The binder covers an exposed strand on a single-stranded DNA-binding protein from Comamonadaceae, along with neighbouring side chains and part of the C-terminal tail.

Target sequence: MTKTAKTPAPQAPAPAPAGARKVMPMPYINRKQIAGYVGQDPEYRVMTNGDAVVSLTVATVYSYRDAAQQWQDITEWHPVAFYRKQAENARALLRKGSGVYIEGRMHTRTWVADDKQERRRTELLVEKFFPISLEAGGAGQTDVHQGQDSQEDGGGNGGSVSMAGFDTPES

The starting binder, a 74-residue minibinder: MDYKKMNEMIIEKIGVVSQYVDIKEEKGPKAGKKELREKIREFHRENRELLKEYNVVVGAKLTKHGPIIVITFN

Computed backbone of the complex, before any changes:
């Protein structure tokens, strides 16, 4: 693993230059979405400023057929960081092997290690996540799945619409 | 089986759940539920054939820590 750039230690902000003009803002976009499996149990820690942090990886797989007509799989490991409330939620909901959907932005942490070398780590900084649970249906021994409607919300349910487990408080 | 279409449908459902959480947090549960009702109807209308073809249910379980997407295969 090779790091090609070094960043000096942070400096005090400079005063605005005399005569500086306004700069039109760039419409920056920094978004990433993944869905996959958690690679290890969440690593929980508390930073010096008191913020909770959870770190973990998510594995995603891309399958394609190569020029020789053979199926190939590419597994990508995504470092992911959860902060504050999201960290507490991730700690409560995720473990090794959990399915998860995550969206957020790429973020690079930089610090100076004890050896005075600058260290960098690029992670997906979580803005939203939802665990994904894959479950077998409880149809029992019946072989009749023909004509079974998997749609559980009803347009005929008065003034409300519901889906299985969605927007319904748990008891 | 064409898993690409199923994955796109699941991503769409995740988007519906995400919008619900955003609107509920920003504007309260009444506004969130109104927007969600309209999006759920559209989701089911657009995906009726795929939900039947794959014999799956895509739902969400609400917890105190947030929603969980639940995909049930029959």
């Amino acid at each position: 693993m090779t790091k090609t750039a070094k960043t000096p230690a942070p400096q005090a902000p400079a005063p605005a230059p005399a005569g500086a003009r306004k700069v039109m803002p760039m419409p920056y976009i920094n978004r990433k979405q993944i869905a996959g499996y958690v690679g290890q149990d969440p690593e929980y820690r508390v930073m010096t400023n008191g913020d909770a942090v959870v770190s973990l990886t998510v594995a995603t797989v891309y399958s394609y057929r190569d020029a020789a007509q053979q199926w190939q799989d590419i597994t990508e490991w995504h470092p992911v960081a959860f902060y504050r409330k999201q960290a507490e939620n991730a700690r409560a909901l995720l473990r090794k092997g959990s399915g998860v959907y995550i969206e957020g932005r790429m973020h690079t942490r930089t610090w100076v290690a004890d050896d005075k070398q600058e260290r960098r780590r690029t992670e997906l900084l979580v803005e939203k996540f939802f665990p994904i649970s894959l479950e077998a249906g409880g149809a029992g021994q019946t072989d009749v799945h023909q004509g079974q409607d998997s749609q559980e919300d009803g347009g005929g349910n008065g003034g409300s619409v519901s889906m299985a487990g969605f927007d319904t408080p748990e008891s | 089986m064409d898993y690409k279409k199923m994955n796109e449908m699941i991503i769409e459902k995740i988007g519906v759940v995400s919008q619900y959480v955003d609107i509920k947090e920003e504007k309260g549960p009444k506004a969130g539920k109104k927007e969600l009702r309209e999006k759920i109807r559209e989701f089911h209308r657009e995906n009726r054939e795929l939900l039947k073809e794959y014999n799956v249910v895509v739902g969400a379980k609400l917890t105190k820590h947030g929603p969980i997407i639940v995909i049930t295969f029959n």

The binder's second strand pairs with the target backbone from Pro131 to Gly137, while its first helix rests against target Tyr101, Lys128 and Phe130. Every structure and effect here comes from prediction, and no binding was measured. Each design makes replacements in the template, meaning the best binder so far.

True or false: L36Y with L62H would cost the binder some of its binding.

Result: False; it is predicted to gain a great deal, and this design becomes the template. In the second helix, Tyr36 trades leucine's contact with target Phe166 for packing against Asp167 and Pro169, plus a hydrogen bond to the Asp167 backbone. In the first strand, where leucine only grazed the tail, His62 packs against the same pair and forms a backbone hydrogen bond with target Gly165. The binder shifts, and its Lys13, Tyr20 and Ala60 also engage the tail. Rings capable of hydrogen bonding plausibly suit this proline and its polar neighbours, though neither replacement is tested alone.

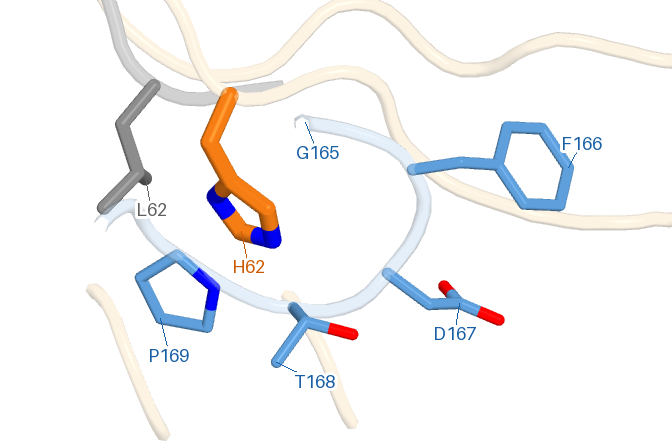
L62H beside target Gly165, Asp167 and Pro169, with the old side chain gray, the new one orange and target residues blue. In every panel, a dashed line is a polar contact in that particular model; the text goes by what most predictions agree on, which may be fewer bonds.

After I40D, G59L and A60N, how well does the binder bind?

Result: Probably about as well as before, so the template stays. Binder position 40 loses its packing against target Asp167, whose charge may repel the new aspartate, and Asn60 loses alanine's backbone hydrogen bonds to that residue. Leu59, however, packs against target Phe166, which glycine hardly reached. Gains and losses may cancel as the binder shifts.

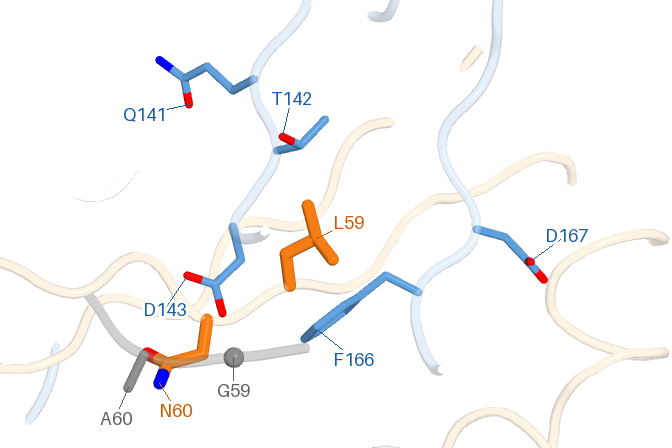
G59L and A60N with target Phe166 and Asp167.

Is the design with D22L, N47E and V70L a better binder than the template?

Result: No, it is predicted to be far poorer, with no reliable placement on the target. Leucine cannot keep binder Asp22's salt bridge to target Lys128, and a longer side chain at 70 might fit poorly against target Glu135 and Phe166. Binder Asn47 had no lasting contact to lose.

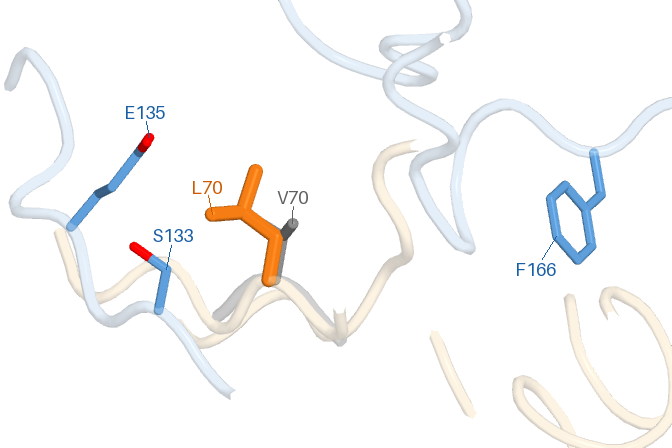
V70L with target Ser133, Glu135 and Phe166.

Do S18P, D22A and R41K make binding tighter or looser?

Result: Much looser, by prediction, and the binding arrangement is uncertain. Binder Ser18 hydrogen-bonds to target Lys128 and touches Phe130; proline lacks its hydroxyl and may distort the helix. Alanine at 22 also removes the charge facing Lys128, while binder Arg41 made no steady contact.

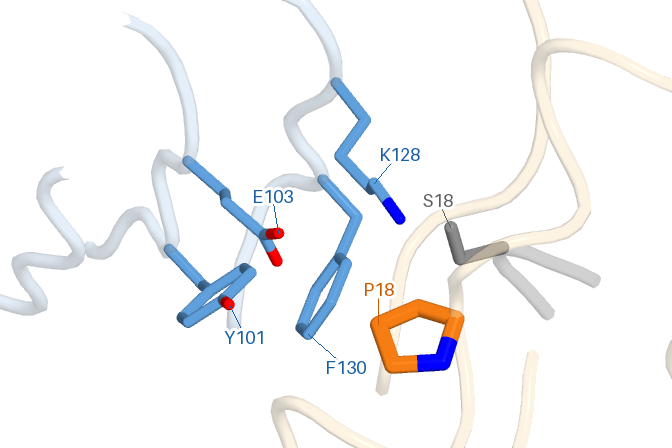
S18P near target Lys128 and Phe130.

True or false: E49R with F73W would weaken binding.

Result: False; predicted binding is about the same, and the template is kept. Binder position 49 has no steady target contact with either charge. Trp73 retains phenylalanine's hydrogen bonds to target Glu135 and Gly137. These run between backbones, which may explain why a larger ring is tolerated.

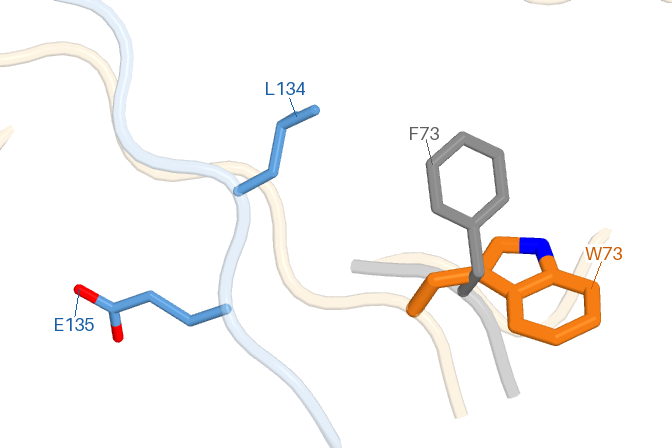
F73W beside target Leu134 and Glu135.

How well does the binder bind with I14Y, Y20D and V56R?

Result: Probably far less well, and no convincing complex emerges. Binder Ile14 fits against target Tyr101 and Phe130, where tyrosine may be too bulky. Aspartate at 20 removes the ring lying on target Pro169. Binder Val56 had no regular target contact, so any effect there may be indirect.

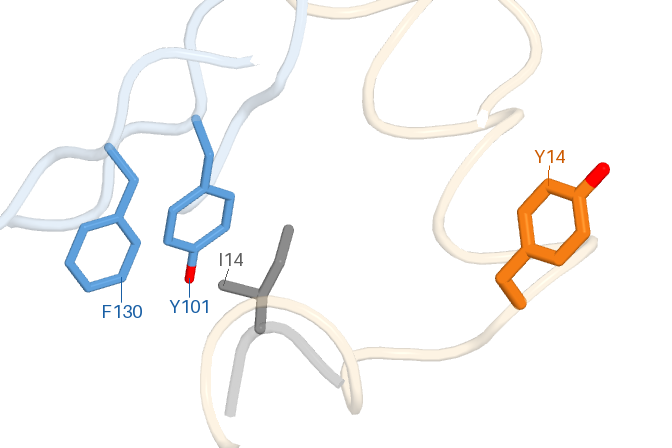
An overlay of I14Y with target Tyr101 and Phe130.

Do Y36K and N74D make a better binder?

Result: No, the prediction is a poorer one. Lys36 keeps none of tyrosine's contacts with target Asp167 and Pro169, despite being opposite in charge to the aspartate. The binder shifts and its Tyr20 leaves Pro169 too. Terminal position 74 only brushes the target either way, so the lost ring is the likelier cause.

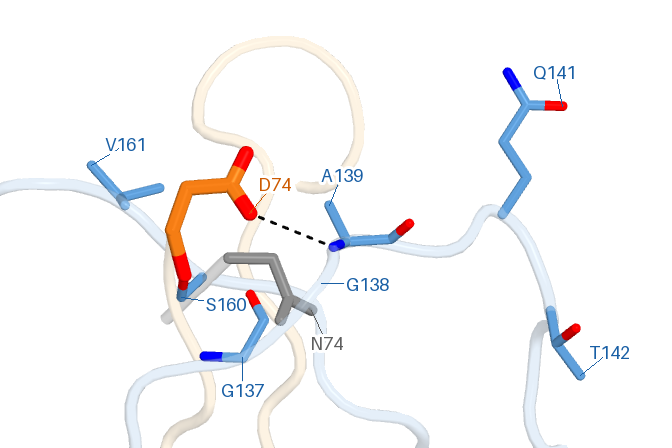
N74D near target Gly137, Gly138 and Ala139.

Would the Y20F and Y36F design bind more tightly or more loosely?

Result: Far more loosely, as modelled. The binder adopts a different placement, with Phe20 off target Pro169 and Phe36 leaving the tail to graze target Phe130. Only two hydroxyls have been removed, suggesting that at least one helps this template hold its position.

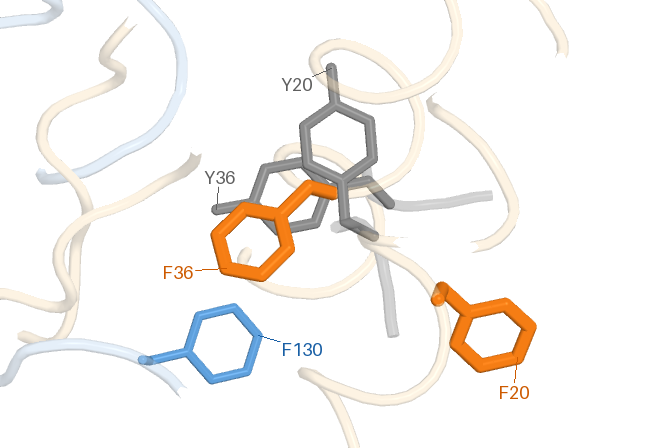
An overlay of Y36F and Y20F with target Phe130.

True or false: P67G with F73T would cost binding.

Result: True; the predicted loss is large, and the binder finds no dependable position. Glycine removes binder Pro67's packing against target Phe130 and adds flexibility at one end of the pairing strand. At the other end, threonine could in principle still make backbone bonds, but lacks the aromatic bulk shared by phenylalanine and tryptophan. Either change could be responsible.

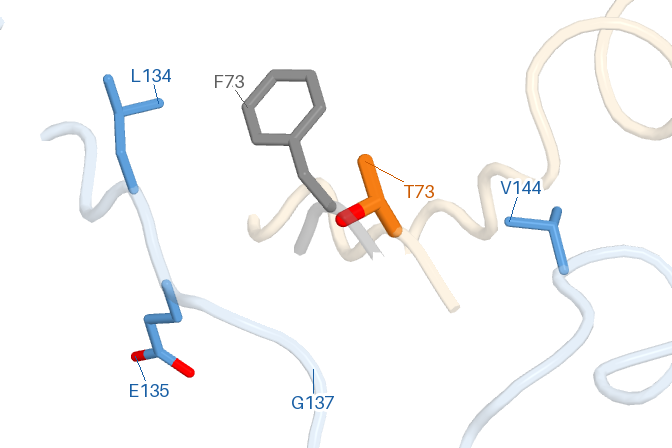
An overlay of F73T with target Leu134, Glu135 and Gly137.

After Y20W and R48N, how does binding compare?

Result: It is probably much weaker. Trp20 fails to keep tyrosine's contact with target Pro169, and binder position 48 makes no steady contact before or after. The shifted binder also loses the salt bridge from its Lys13 to target Asp167 and the hydrogen bond from its Ser18 to target Lys128. An aromatic ring alone appears insufficient at 20.

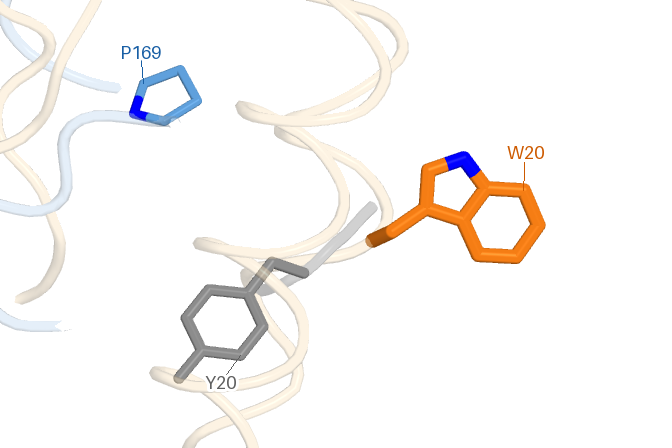
Y20W with target Pro169.

Is the binder with V17I, P67Y and I69H better than the template?

Result: No, it is predicted to be far worse, with its placement unresolved. All three original side chains pack against target Phe130, and binder Ile69 also touches Ile132 and pairs with the backbone of Pro131 and Ser133. Larger or more polar groups may spoil this hydrophobic cluster.

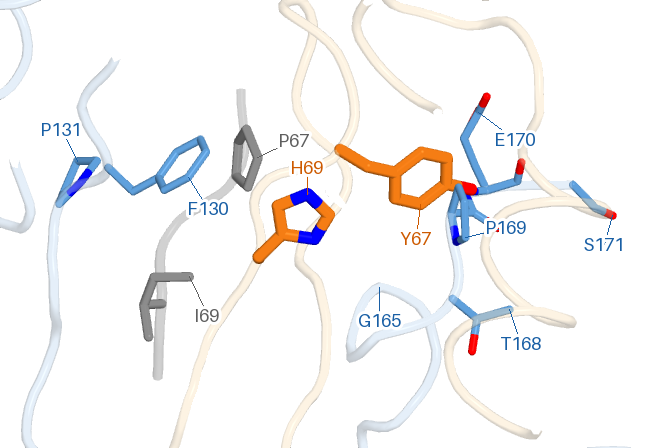
An overlay of I69H and P67Y with target Phe130 and Pro131.

With N47Q and I71Y, is binding tighter or looser?

Result: The model makes it much looser. Binder position 47 still has no steady contact. Tyr71 keeps isoleucine's backbone bonds and packing on target Leu134, and adds Ile132. Yet the binder shifts, and its Phe73 loses both backbone bonds to target Glu135 and Gly137. The bulkier ring may pry the end of the strand away.

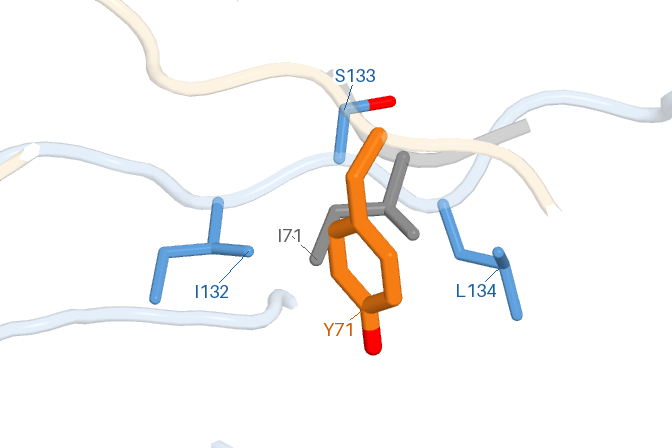
I71Y beside target Ile132, Ser133 and Leu134.

True or false: D22E, I68M and I69Y would reduce binding.

Result: True; a large loss is predicted, with no trustworthy binding arrangement. Glu22 keeps the charge facing target Lys128 but lengthens its reach. Binder Ile68, on target Pro131, and Ile69, on Phe130 and Ile132, both lose the branching near the backbone that favors a strand. That could weaken the pairing, although the three effects cannot be separated.

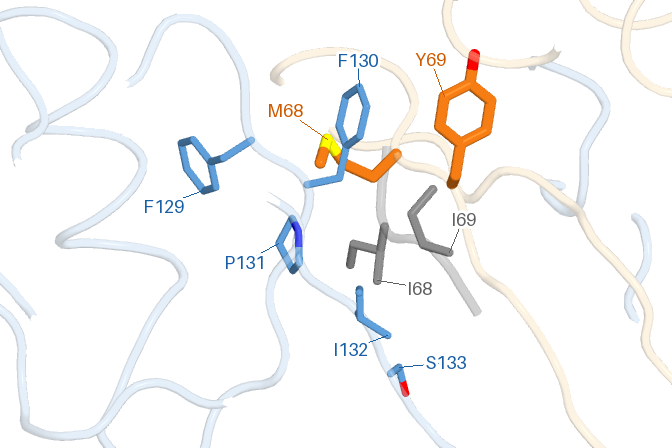
An overlay of I69Y and I68M with target Phe130, Pro131 and Ile132.

How well does the binder bind after V21F, N47T and E49L?

Result: Probably far less well. Phe21 touches target Phe130 as valine did, and binder positions 47 and 49 remain without steady contacts. The binder shifts, however, and its Ile14 leaves Phe130 while its Lys13 and Tyr20 let go of the tail. The larger ring may displace the first helix.

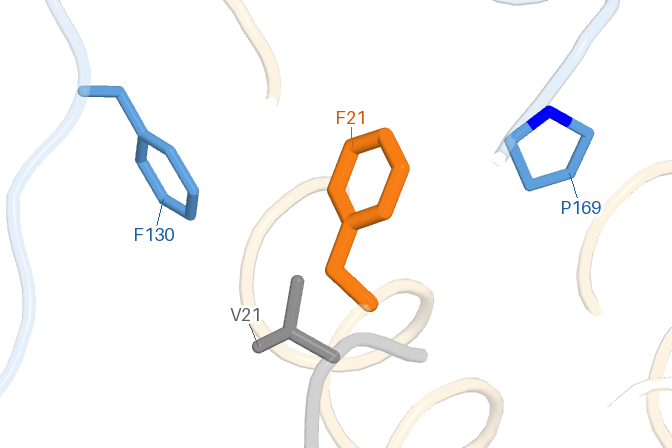
An overlay of V21F with target Phe130 and Pro169.

Do K33R, V57L and H65Y give a better binder?

Result: Yes, it is predicted to be better, and it becomes the template. Binder Arg33 packs against target Pro169 as lysine did, and the loop residue Tyr65 against target Leu93 as histidine did. Leu57 loses valine's contact with target Val144, and binder Tyr36 loses its hydrogen bond to Asp167, so that bond seems dispensable here. These contacts do not explain the gain.

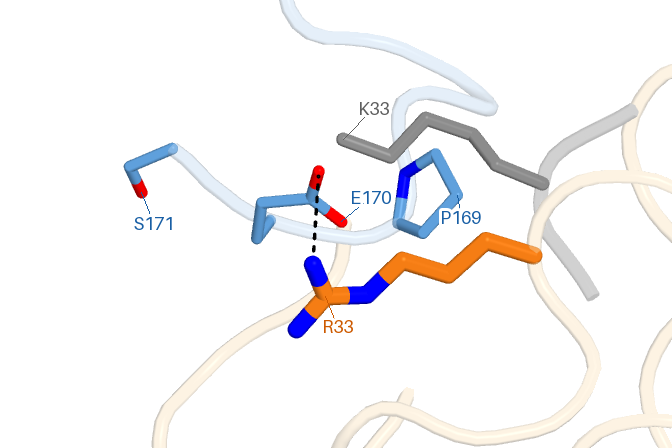
K33R near target Pro169, Glu170 and Ser171.

The best design overall carries L36Y, L62H, K33R, V57L and H65Y. It is predicted to bind far better than the starting binder, with a confidently modelled interface.

Final sequence: MDYKKMNEMIIEKIGVVSQYVDIKEEKGPKAGRKEYREKIREFHRENRELLKEYNVLVGAKHTKYGPIIVITFN

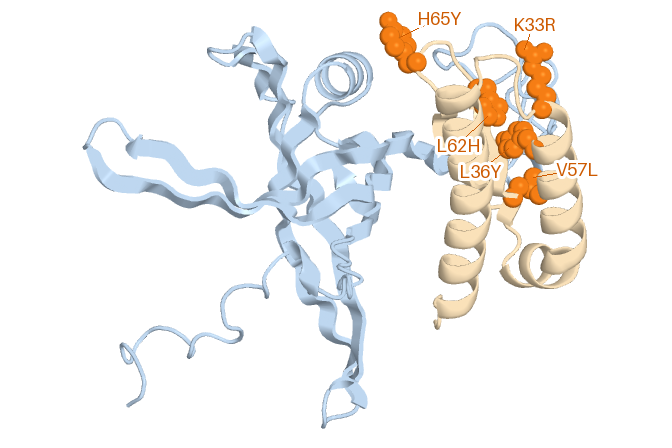
The final complex, with the target pale blue, the binder pale orange and side chains that differ from the start as orange spheres.

The predictions favor a binder that pairs with the target's exposed strand through isoleucines at 69 and 71 and an aromatic residue at 73. Around target Phe130 they favor compact hydrophobic side chains, namely binder Ile14, Val17, Val21 and Pro67, with binder Ser18 and Asp22 offering polar partners to target Lys128. For the tail at Asp167 and Pro169, they favor rings with polar groups, binder Tyr20, Tyr36 and His62, supported by the positive charge of Lys13.

Because replacements come in groups, the cautions are inferences. The predictions argue against crowding target Phe130, putting rings at binder positions 69 or 71, introducing proline into the first helix, and giving up binder Asp22 or the tyrosines at 20 and 36.